Substitutions in a minibinder against a bacterial nuclear transport factor 2 family protein

The target was a bacterial protein of the nuclear transport factor 2 family.

Target sequence: MNKTLIRKFVDDVLVGKNRAALESYYNGDQYIQHNPLFSDGVSSLKQALTAAGQGASFGYDQVHMVLGEGNFVLVVSELKSPKGTSAAVYDLFRVENGKIAEHWDVVQEIPAKTEWKNTNGKF

Starting binder sequence: RKLIVRVYKKKTGEFVDEIIMDEDDPDYAEIDFNDPEDLASNAKAAYPYILSMYGLSPSKYRYEAELVN

All structures and binding outcomes described here were predicted by computation, and none was measured in an assay.

1. M53K replaced Met53 in the binder's helix, which rested against Phe58, Tyr60 and Leu79 of the target. With this substitution, binding was predicted to be poorer than that of the parent sequence, the best design so far. The mutant could not be placed on the target with confidence and was dropped. A charged amine was probably costly to bury among these largely nonpolar side chains.

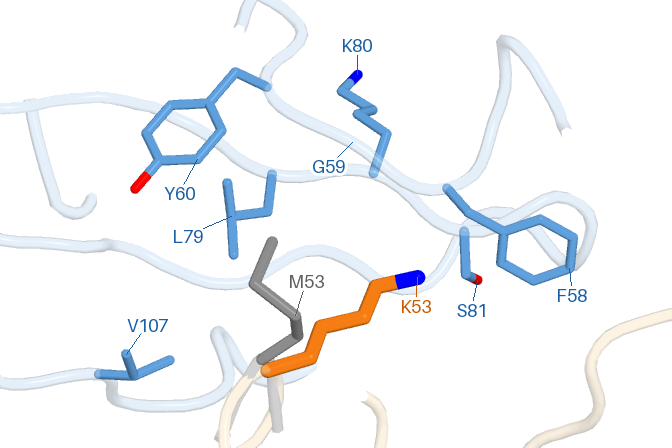
M53K near target Phe58, Tyr60 and Leu79, with the old side chain in gray, the new one in orange and target residues in blue. The close-ups each come from a single predicted structure, whose polar contacts are dashed; the description keeps to bonds found in a majority of the models.

2. M53V put a short, branched side chain at the same site beside target Phe58, Tyr60 and Leu79. It seemed not to matter for predicted binding and was not kept. Val53 touched target Ser81 instead, and binder Ser52 lost its hydrogen bond to target Asn35. New contacts from binder Asp17 to target Ser81, Pro82 and Lys83 may have compensated.

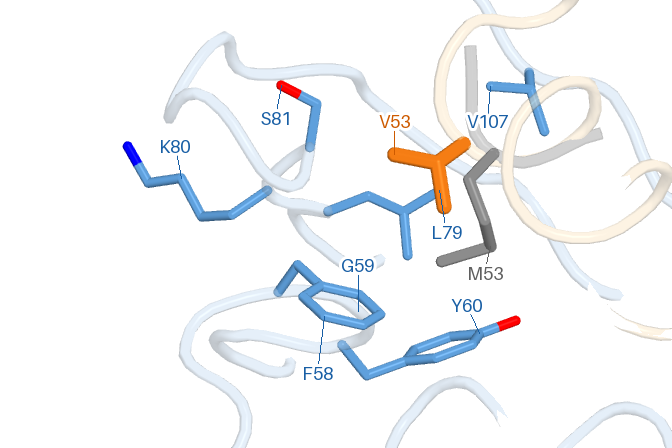
M53V with target Phe58, Tyr60, Leu79 and Ser81.

3. I20V/M53V combined that replacement of Met53 with a change at binder Ile20, a strand residue without steady target contact. Built into the parent sequence, the pair preserved predicted binding and was not retained. Val20 made no lasting contact either, and Val53 again met target Ser81. The resemblance to M53V alone suggested that I20V had little effect.

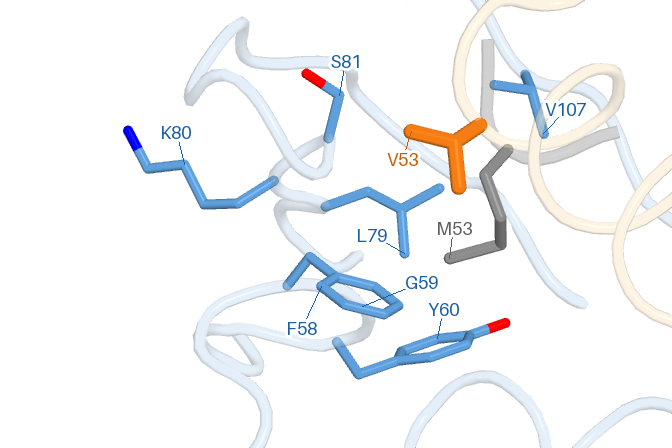
M53V in the I20V/M53V mutant, with target Phe58, Leu79 and Ser81.

4. N42Y replaced Asn42 of the binder's helix, which only grazed target Ala51. The mutant was predicted to outperform the parent sequence in binding and took its place. Tyr42 lay against Gln47 and Thr50 on a target helix, and binder Glu30 gained contact with that threonine, including a hydrogen bond. The broad ring probably covered surface that asparagine was too small to reach.

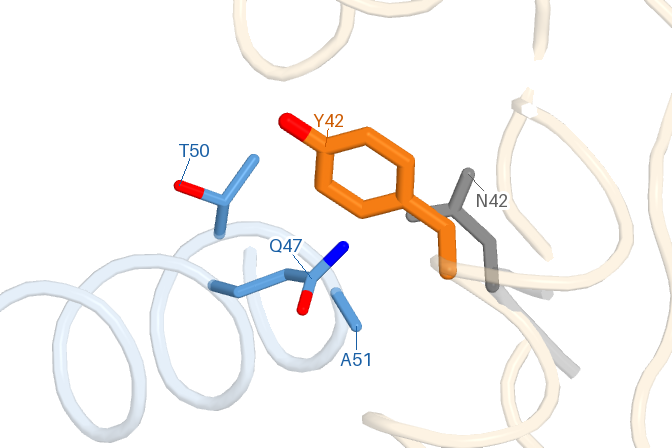
N42Y with target Gln47, Thr50 and Ala51.

5. M53Q exchanged the binder methionine lying against target Phe58, Tyr60 and Leu79 for a polar residue of similar length. Predicted binding was preserved, and the parent sequence stayed unchanged. Gln53 only brushed target Phe58, Gly59, Leu79, Ser81 and Pro82. Together with the valine and lysine results, this suggested that avoiding a positive charge here mattered more than close nonpolar packing.

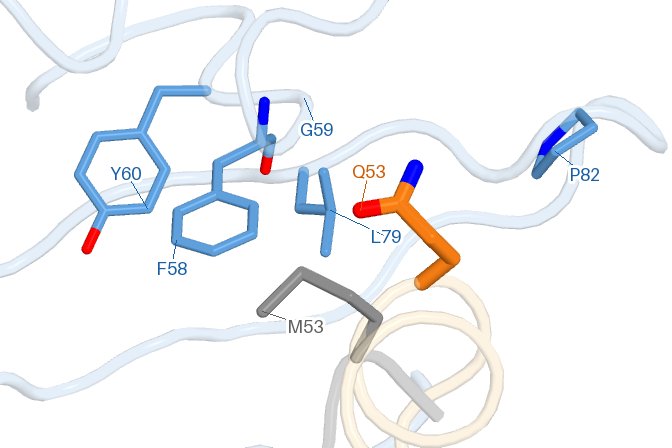
M53Q with target Phe58, Gly59, Tyr60, Leu79 and Pro82.

6. D27A shortened binder Asp27, a loop residue that touched target Gln54 and hydrogen-bonded to its backbone. Binding was expected to be comparable, and the substitution was not kept. Ala27 still touched target Gln54 but lacked the hydrogen bond. That bond was either dispensable or offset by gains elsewhere, including a salt bridge from binder Glu30 to target Lys46.

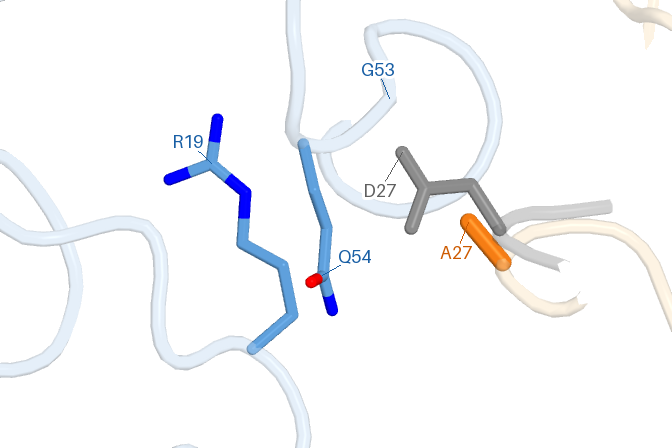
D27A with target Arg19, Gly53 and Gln54.

7. A45V enlarged Ala45 of the binder's helix, which sat against target Gln47. It seemed to make no difference to predicted binding, so alanine remained. Val45 reached target Ala48 as well as Gln47. The site apparently had room for a slightly larger side chain but offered little reward for it.

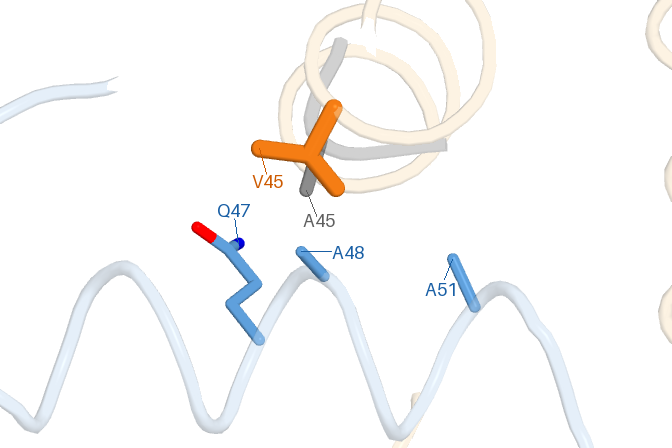
A45V with target Gln47, Ala48 and Ala51.

8. A45G/A46M changed adjacent residues in the binder's helix, where Ala45 contacted target Gln47 and Ala46 lay just within reach of target Ala51. The pair loosened predicted binding and was discarded. No reliable bound arrangement emerged. Glycine may have destabilized the helix, or methionine may have crowded the interface, but neither was tested alone.

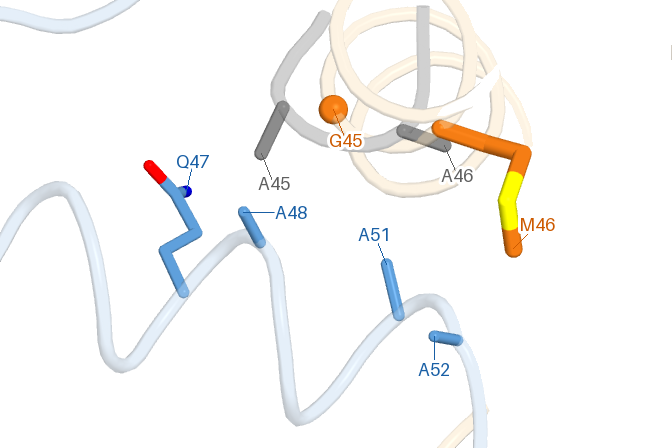
A45G/A46M with target Gln47, Ala48, Ala51 and Ala52.

9. Y42Q removed the binder ring that covered target Gln47 and Thr50. In predicted binding the mutant underperformed the parent sequence, which kept its tyrosine. Gln42 made only glancing contact with target Gln47 and Ala51. Binder Tyr28 also lost its hold on target Ala51, and binder Glu30 no longer lay against target Thr50. Like asparagine, glutamine seemed to lack the flat surface needed to seat this region.

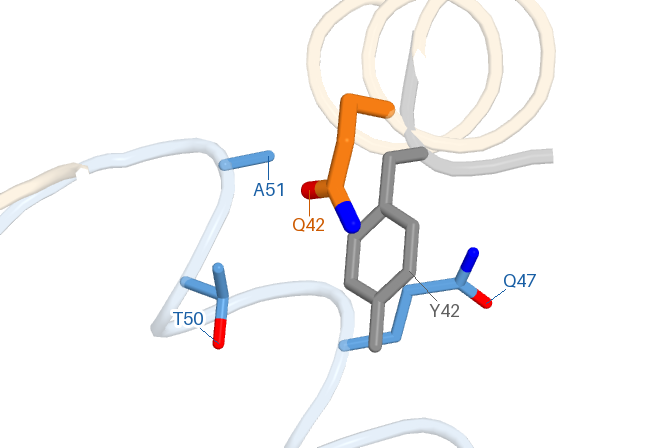
Y42Q with target Gln47, Thr50 and Ala51.

10. K44D/L67F altered binder Lys44 in the helix and Leu67 in the last strand, neither of which touched the target consistently. Predicted binding was greatly enhanced, and this mutant became the parent sequence. Asp44 and Phe67 made no steady target contact either, so the contacts did not explain the gain. An effect on the binder's fold or overall charge was possible, but neither substitution could be credited individually.

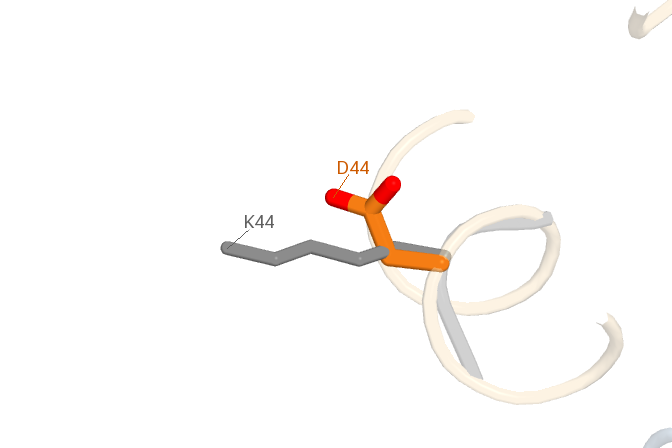
K44D, with no target residue close enough to be drawn.

11. M53F/G55A changed binder Met53, beside target Phe58, Tyr60 and Leu79, and binder Gly55, a loop residue at the edge of target Val107. With both substitutions, binding was expected to be poorer, and they were not kept. Phe53 left target Tyr60 and spread across Phe58, Leu79, Lys80, Ser81, Thr85 and Ala87, while Ala55 remained marginal. Binder Asp27 and Glu30 lost packing against target Gln54 and Thr50, respectively. The rigid ring may have shifted the binder, or alanine may have strained the loop.

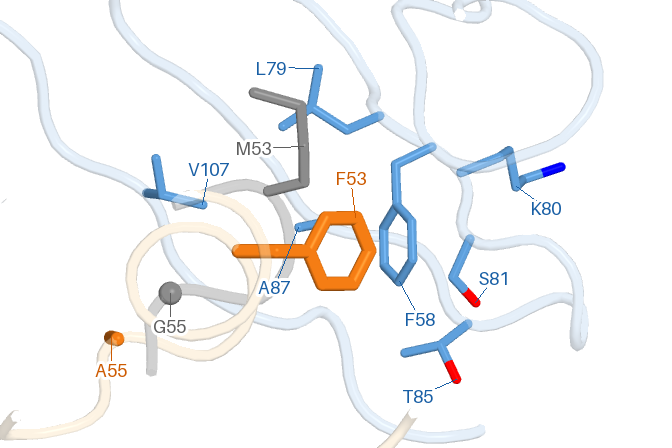
M53F/G55A with target Phe58, Leu79, Ser81, Ala87 and Val107.

12. Y49A truncated Tyr49 of the binder's helix, which leaned on target Ala52 and hydrogen-bonded to the backbone of target Phe58. The change seemed not to matter for predicted binding and was not adopted. Ala49 touched target Phe58, and binder Ser52 lost its contacts with target Asn35 and Phe38. Binder Ile19, Ala45 and Gly55 gained contacts with target Ala51, Ala48 and Glu109, respectively, suggesting that the interface resettled around the smaller residue.

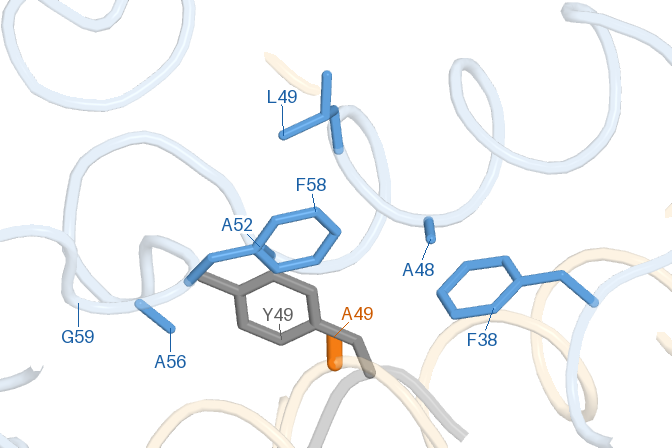
Y49A with target Phe38, Ala48, Ala52 and Phe58.

13. Y49F removed only the hydroxyl through which binder Tyr49 bonded to the target's Phe58 backbone. This loosened predicted binding, and tyrosine was retained. Phe49 still rested on target Ala52 but could not form the hydrogen bond. Since alanine had been tolerated, the bond was not indispensable. More likely, a bulky ring here kept the target backbone from water and needed a hydroxyl to compensate.

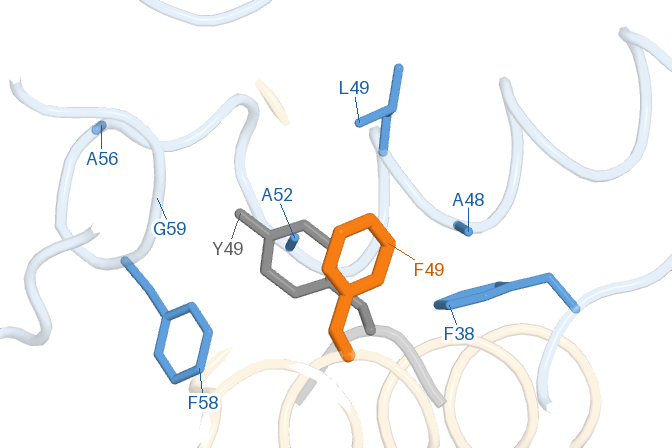
Y49F with target Phe38, Ala48, Ala52 and Phe58.

14. E30N replaced binder Glu30, a loop residue that touched and hydrogen-bonded to target Thr50. The mutant's predicted binding paralleled that of the parent sequence, which was kept. The shorter Asn30 had no steady target contact. The glutamate's bond probably contributed little, as is common where water competes for polar groups.

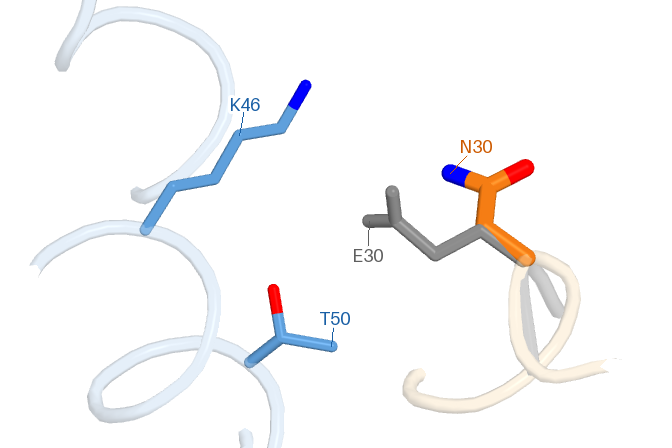
E30N with target Lys46 and Thr50.

15. D27N/S52T changed binder Asp27, which touched target Gly53 and Gln54 and bonded to the latter's backbone, and binder Ser52, which bonded to target Asn35 and touched Phe38. Predicted binding was diminished, and the mutant was dropped. Asn27 retained only its packing against target Gln54, while Thr52 kept the bond to Asn35 but lost Phe38. The earlier tolerance of D27A hinted that the branched threonine fitted poorly, although neither substitution was isolated.

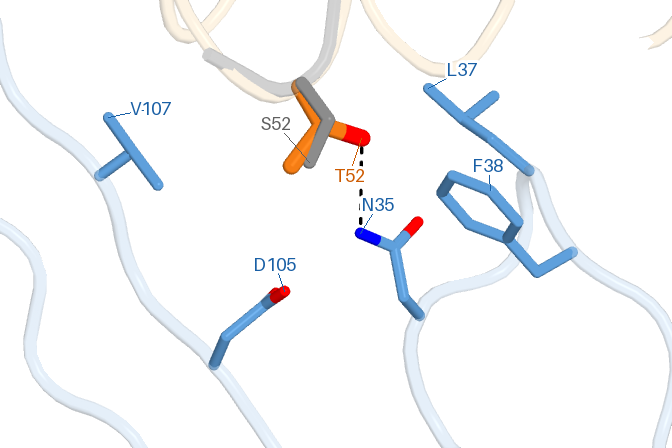
S52T with target Asn35, Leu37 and Phe38.

16. P48K replaced Pro48 of the binder's helix, which lay against Leu37 and Phe38 in a target loop. Binding was predicted to be better, and the substitution was carried into the parent sequence. Lys48 touched the same residues, so no new partner accounted for the gain. Removing proline may have relaxed the helix, while lysine's hydrocarbon stem could maintain the nonpolar contact and leave its charge exposed to water.

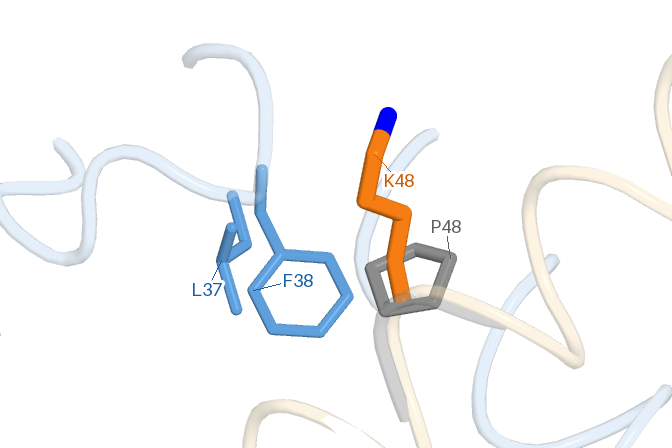
P48K with target Leu37 and Phe38.

17. Y42N/K48P restored the starting residues in place of binder Tyr42, against target Gln47 and Thr50, and binder Lys48, against target Leu37 and Phe38. The pair seemed to hurt predicted binding severely and was rejected. Asn42 only skimmed target Gln47 and Ala51, Pro48 kept the loop contacts, and binder Met53 lost target Tyr60. A new salt bridge from binder Asp27 to target Arg19 did not make up the loss. Both reversions probably contributed, since each forward substitution had helped on its own.

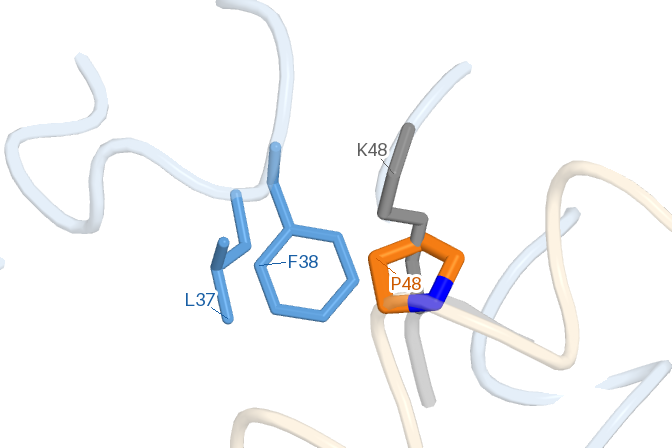
K48P with target Leu37 and Phe38.

18. R1M/S41D changed the binder's terminal Arg1, which had no steady target contact, and its helical Ser41, which hydrogen-bonded to target Gln47. The pair preserved predicted binding and was not kept. Met1 also made no lasting contact, and Asp41 only grazed target Gln47. The serine's bond appeared to be of minor value, unless R1M masked its loss.

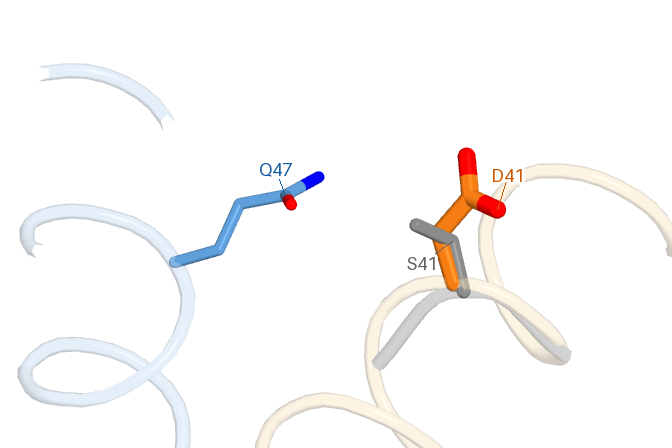
S41D with target Gln47.

19. A29K introduced a positive charge at binder Ala29, a loop residue with no regular target contact. Predicted binding matched that of the parent sequence, which remained unchanged. Lys29 found no steady partner on the target, so its charge probably stayed in solvent.

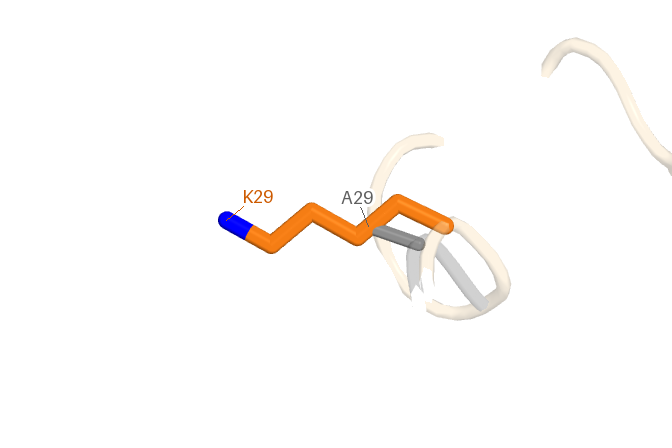
A29K, with no target residue near enough to be shown.

The best design overall was N42Y/K44D/P48K/L67F, obtained as mutant 16. It was predicted to bind far better than the starting design, and its interface was modelled with confidence.

Final binder sequence: RKLIVRVYKKKTGEFVDEIIMDEDDPDYAEIDFNDPEDLASYADAAYKYILSMYGLSPSKYRYEAEFVN

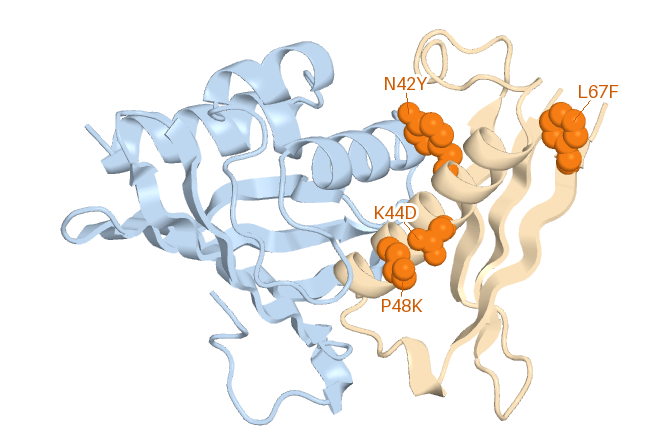
The final complex, with the target in pale blue, the binder in pale orange and side chains that differ from the start as orange spheres.

Overall, the predictions favored a binder whose helix spanned the target's Gln47 to Ala52 segment, its Leu37/Phe38 loop and its Phe58/Tyr60/Leu79 patch. Against target Gln47 and Thr50, binder position 42 did best with the broad ring of tyrosine rather than asparagine or glutamine. Against target Leu37 and Phe38, position 48 favored lysine over proline. At the Phe58 patch, position 53 accepted methionine, valine or glutamine, but not lysine. Position 49 accepted tyrosine, bonded to the target backbone, or a small alanine, whereas a ring without the hydroxyl was disfavored. Position 45 accommodated alanine or valine.

Binder Ile19, Met21 and Tyr28 around target Ala51, Leu51 and Pro58 at target Leu37, and Tyr54 at target Phe58 also supplied packing but were never varied. The hydrogen bonds from binder Asp27, Glu30 and Ser41 appeared replaceable, and more contacts did not necessarily improve predicted binding. The predictions favored keeping Asp44 and Phe67 together, despite their lack of steady target contact, and avoiding the combinations A45G/A46M, M53F/G55A and D27N/S52T.